# Shaping a nanobody against a hemerythrin domain

Our target is a hemerythrin HHE cation binding domain protein from Rhodocyclales. The site is a group of helices and adjoining loops, where nonpolar side chains lie beside charged ones.

Here is the target: MKRHPHLVRLSREHHAALRLGRHLLAGGAAAELRAEHVALVTHFAEEERELAPLLETGGHGALAARLRAEHAHLRSLFATAADGVREAAAGQALIDHVRFEERELFPAIETLFEEVLP

And here is the starting nanobody: QVQLVESGGGMVQPGGSLRLSCAASGFTFSIFFSSWVRRAPGKGPEWVSYIWEGSGTTDYADSVKGRFTISRDNAKNTLYLQMNSLKPEDTALYYCARLLAVGPGKLKTIWGQGTQVTVSS

We number each chain sequentially, without an antibody scheme. At the outset, the binder's CDR1 and CDR3 loops meet the target around L54 and F113, CDR2 reaches H6 and E50, and the framework rests against P5 and the target's tail.

Each candidate is made from the best design so far, the working design, and compared with it. All the structures and effects we discuss are computed predictions, plausible but untested by experiment.

## The charged edge and the nonpolar patch

We begin in CDR2 with S to T at position 55, and computed binding stays about level. Either side chain lies against the target's R49 and E50 and hydrogen bonds to E50, so the extra methyl group seems to add little. We keep serine.

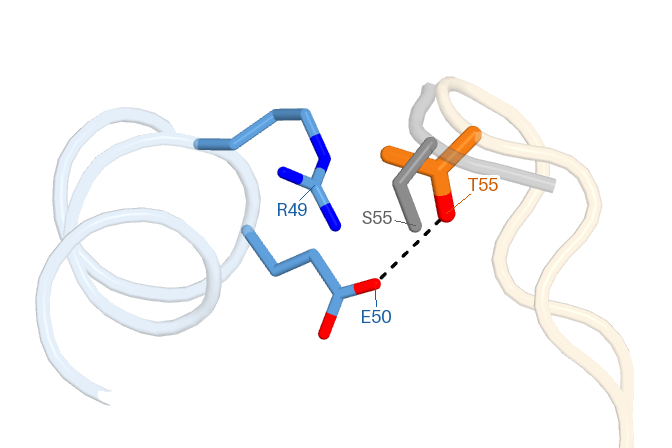
S to T at position 55 beside target R49 and E50, with the old side chain gray, the new one orange and target residues blue. Each close-up shows one of several predicted models, with close polar atoms joined by dashes; the text counts only contacts that most of the models share.

Over in CDR3, L to V at position 107 is predicted to strengthen binding. Valine gives up the target's G58 but still meets L54, T57 and L112, while binder T109 gains contact with target E115. Perhaps the shorter side chain lets the loop settle more comfortably. This becomes the working design.

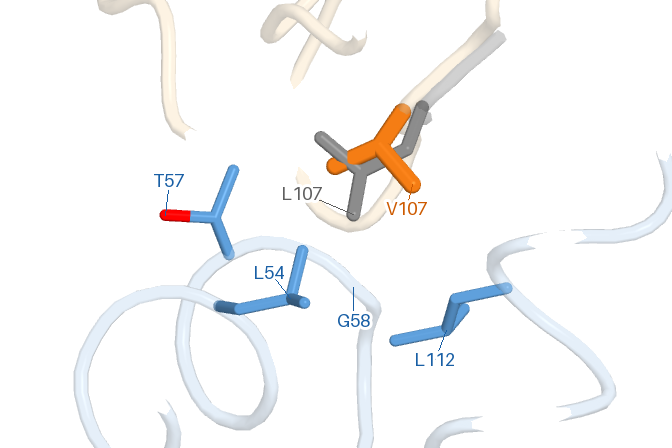
L to V at position 107, with target L54, T57, G58 and L112.

The next candidate combines F to Y at position 33, S to D at position 55, T to N at position 57 and V to N at position 107. Computed binding goes down sharply, and no reliable bound arrangement emerges. Binder residues 33 and 107 turn more polar beside nonpolar target surface, while 55 and 57 lose hydroxyl groups near target E50. Any of these could be responsible, and we keep none.

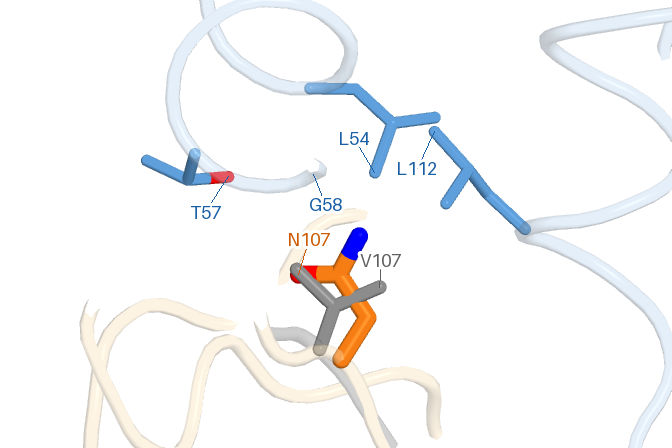
V to N at position 107, with target L54, T57, G58 and L112.

## CDR1 against the helix

With F to H at position 32, the modelled interface deteriorates. Histidine touches the target's P53, L54 and T57 just as phenylalanine does, and even adds a hydrogen bond to that threonine, although binder T109 loses target E115. The new bond apparently fails to make up for a smaller, more polar ring.

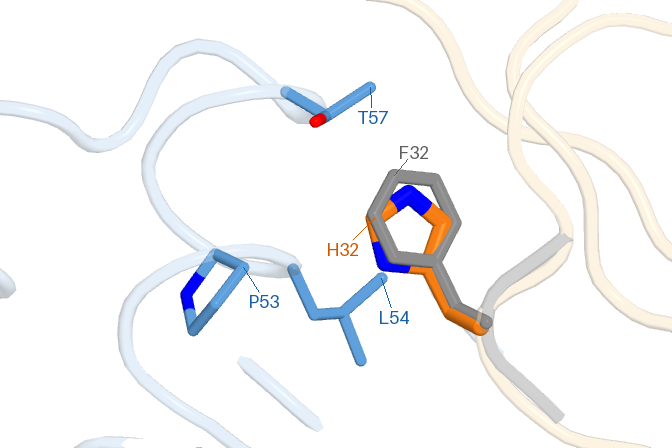
F to H at position 32, with target P53, L54 and T57.

What about F to V at position 32? It is expected to reduce affinity greatly. The binder can no longer be placed with confidence, so we have no new contacts to inspect. Valine is nonpolar but may be too short to cover this stretch of helix. Phenylalanine stays.

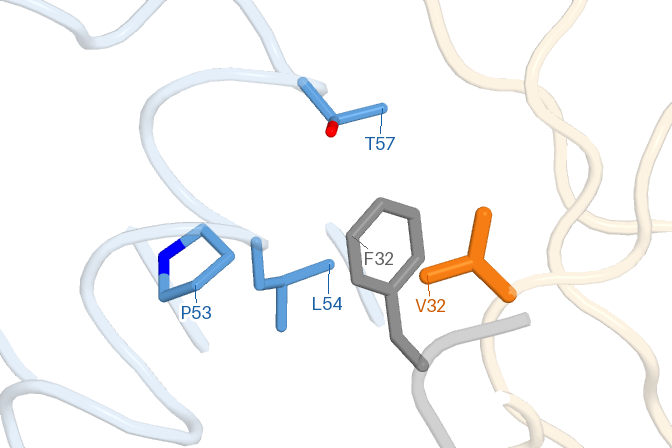
F to V at position 32, with target P53, L54 and T57.

## CDR2 and the middle of the site

G to D at position 54 is predicted to weaken binding severely. The binder's glycine only grazes target R49, and with aspartate the binding arrangement is uncertain. You might expect an acid to suit arginine, but the target's E46 and E50 are on the same helix and may repel it. We retain glycine.

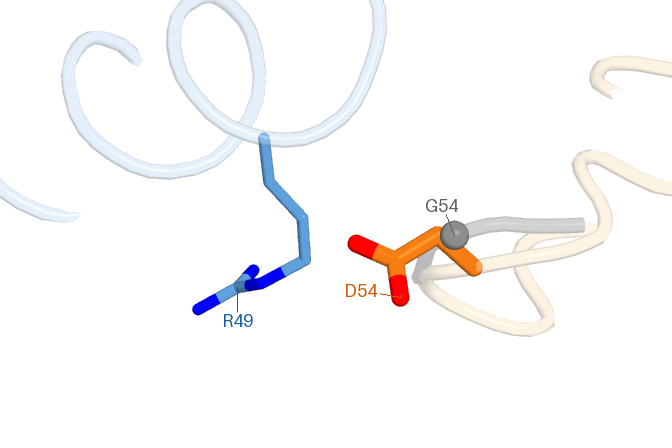
G to D at position 54, with target R49.

Now take W to L at position 52: computed binding goes down. Tryptophan spans the target's E50, L51, L54 and F113, whereas leucine reaches only E50. The neighboring binder backbone forms new hydrogen bonds to E50, while binder T57 loses its own. The broad ring seems necessary to reach the nonpolar residues, and it stays.

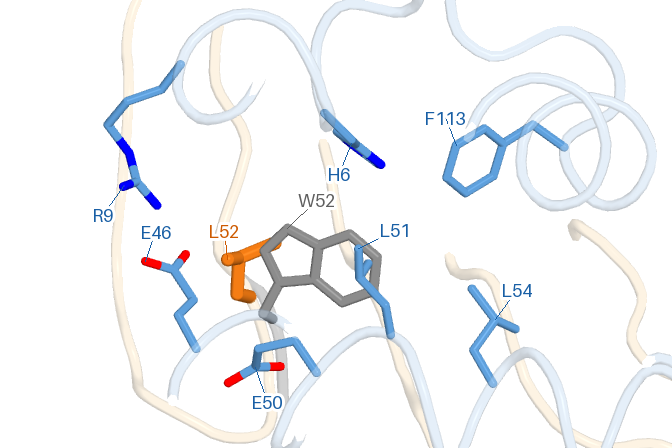
W to L at position 52, with target residues including E50, L51, L54 and F113.

In CDR1, F to I at position 33 is expected to enhance affinity. Both residues contact the target's H6 and F113, so the differences lie nearby. Binder W52 gains a hydrogen bond to the backbone of target H6, binder W47 meets target H4, and binder T57 meets target R9. A smaller side chain may let those neighbors draw closer. We carry isoleucine forward.

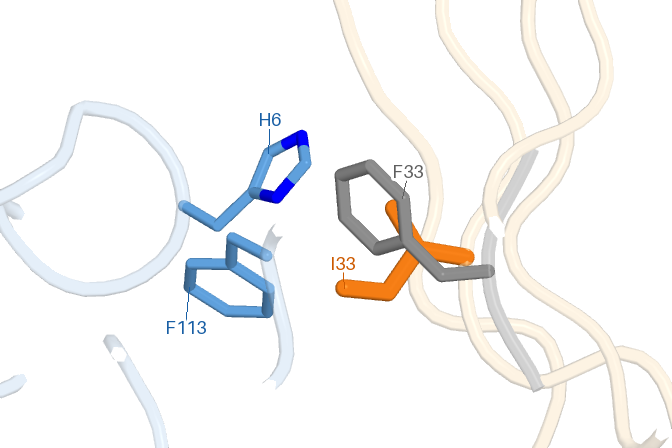
F to I at position 33, with target H6 and F113.

## Loop contacts at the rim

G to N at position 105, in CDR3, leaves computed binding essentially unchanged. Asparagine adds contact with target G59, and the backbone hydrogen bond to target T57 persists. That bond needs no side chain, which may explain the tolerance. The working design keeps glycine.

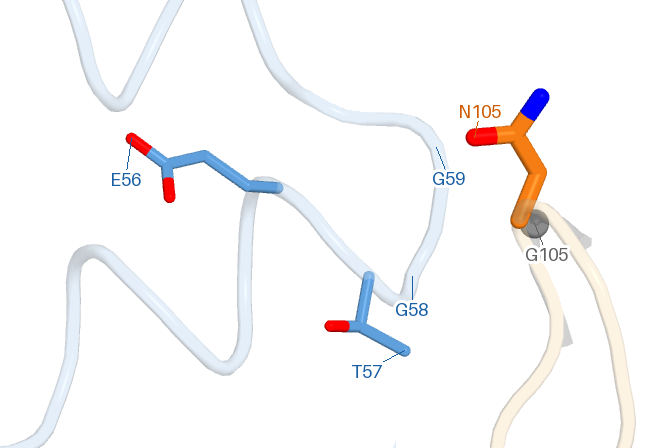
G to N at position 105, with target E56, T57, G58 and G59.

After G to A at position 54, the modelled interface is about as good as before. Alanine rests on target R49, binder T57 gains a hydrogen bond to target E46, and binder K65 is no longer close to the like charge of target R12. These changes sound helpful but bring no clear benefit, so we leave the substitution out.

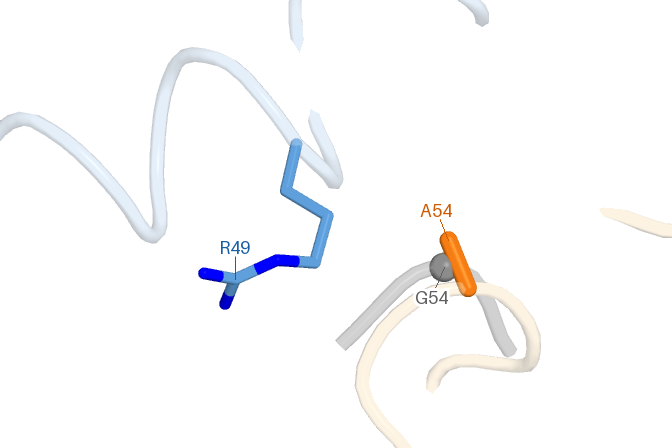
G to A at position 54, with target R49.

Now we combine S to I at position 30, G to A at position 54, S to T at position 55 and G to N at position 105. The modelled interface improves. Binder A54 hydrogen bonds through its backbone to target R49, binder T55 adds contact with R49 while holding E50, and binder N105 reaches target G59. Position 30 has no lasting target contact before or after.

Three of these substitutions make little difference singly, and the one at position 30 is never tried alone, so we cannot assign the credit. All four enter the working design.

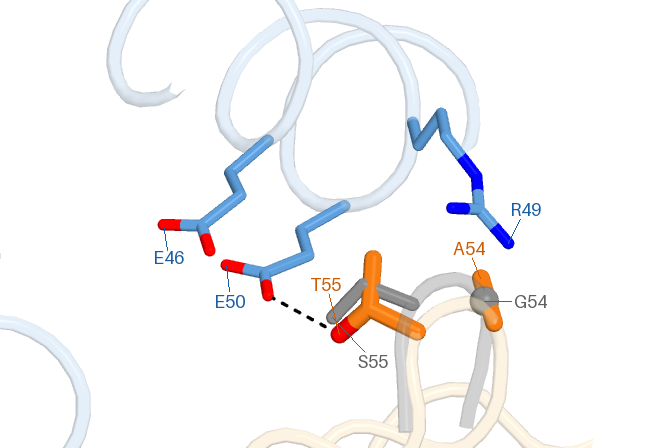
S to T at position 55 and G to A at position 54, with target E46, R49 and E50.

## Around the target's L54 and T57

With F to A at position 32, computed binding goes down steeply. Where phenylalanine covers the target's P53, L54 and T57, alanine merely brushes L54, and binder V107 loses that leucine too. A methyl group probably leaves too much of the patch uncovered, and we discard this candidate.

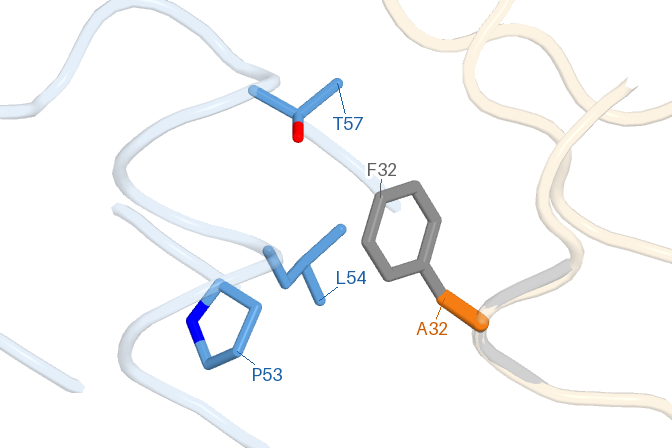
F to A at position 32, with target P53, L54 and T57.

L to D at position 99, in CDR3, is expected to reduce affinity drastically. Leucine sits against the target's L54 and F113, while the aspartate version yields no dependable complex. The likely reason is the cost of burying a charge against nonpolar side chains. Leucine remains.

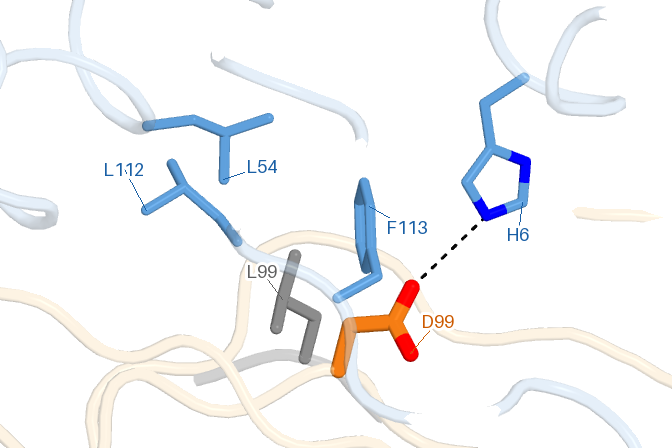
L to D at position 99, with target H6, L54, L112 and F113.

Further along that loop, K to S at position 106 makes little difference to computed binding. Both residues form a backbone hydrogen bond with target T57, although neighboring binder N105 loses its equivalent bond. The lysine side chain seems to contribute little, but with nothing gained we keep it.

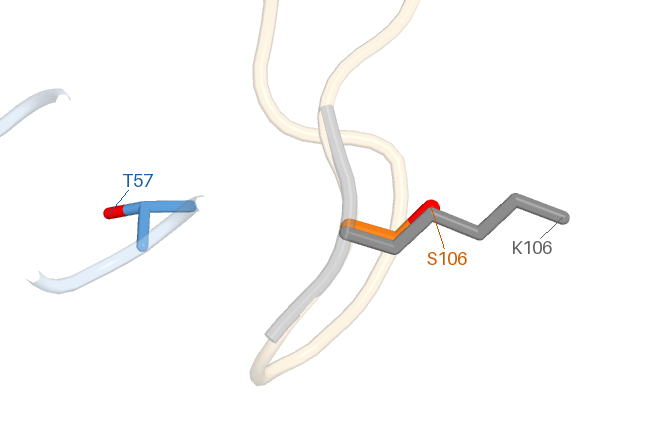
K to S at position 106, with target T57.

Back in CDR1, F to L at position 32 is predicted to weaken binding greatly. Leucine holds on to target T57 but loses P53 and L54. CDR2 also gives up its hydrogen bonds to target H6 and R49 and its contact with R9. Nonpolar bulk alone appears insufficient, and a flat ring may help seat the whole binder. We stay with phenylalanine.

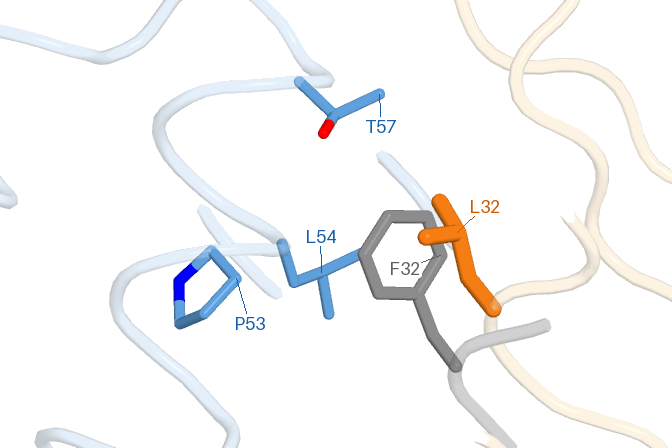
F to L at position 32, with target P53, L54 and T57.

## Across CDR2 and CDR3

Consider W to F at position 52 together with T to S at position 55, N to G at position 105 and V to I at position 107. The modelled interface deteriorates. Phenylalanine meets the target's E46 and E50, losing L51, L54 and F113, and it lacks the ring NH to hydrogen bond with H6.

Binder residue 55 loses target R49, residue 105 loses G59, and residue 107 trades L112 for G58. Binder T57 and K106 also lose their hydrogen bonds to the target. Removing tryptophan is a plausible cause, given the leucine result at position 52, but this candidate does not isolate it. We adopt none of these substitutions.

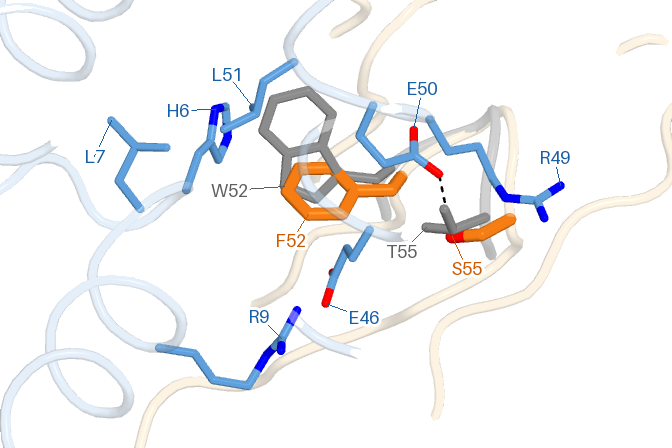
W to F at position 52 and T to S at position 55, with target residues including H6, E46, R49, E50 and L51.

## The whole interface

The best design overall is the candidate that combines substitutions at positions 30, 54, 55 and 105, on top of I33 and V107. Its computed binding is far stronger than that of the starting nanobody, and its interface is predicted with confidence.

Here is its sequence: QVQLVESGGGMVQPGGSLRLSCAASGFTFIIFISSWVRRAPGKGPEWVSYIWEATGTTDYADSVKGRFTISRDNAKNTLYLQMNSLKPEDTALYYCARLLAVGPNKVKTIWGQGTQVTVSS

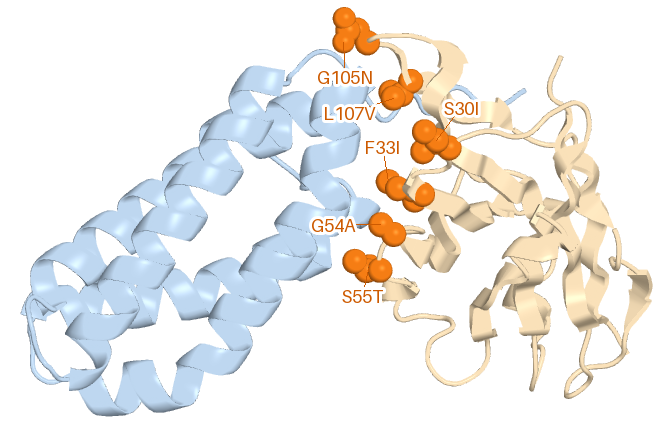
The whole final complex, with the target pale blue, the binder pale orange and side chains that differ from the start as orange spheres.

So what does this target want? The predictions favor nonpolar cover for its L54 and F113. On the binder, that means a phenylalanine ring at position 32, leucine at 99, and tryptophan at 52, which also hydrogen bonds to the target's backbone. Beside them, more compact branched residues are preferred: isoleucine at 33 and valine at 107.

At the rim, the favored design offers hydroxyl groups at positions 55 and 57 to target E50, and backbone hydrogen bonds from 105 and 106 to target T57, where the choice of side chain seems freer. The predictions argue against replacing the phenylalanine at 32, shrinking the tryptophan at 52, or placing aspartate at 54 or 99.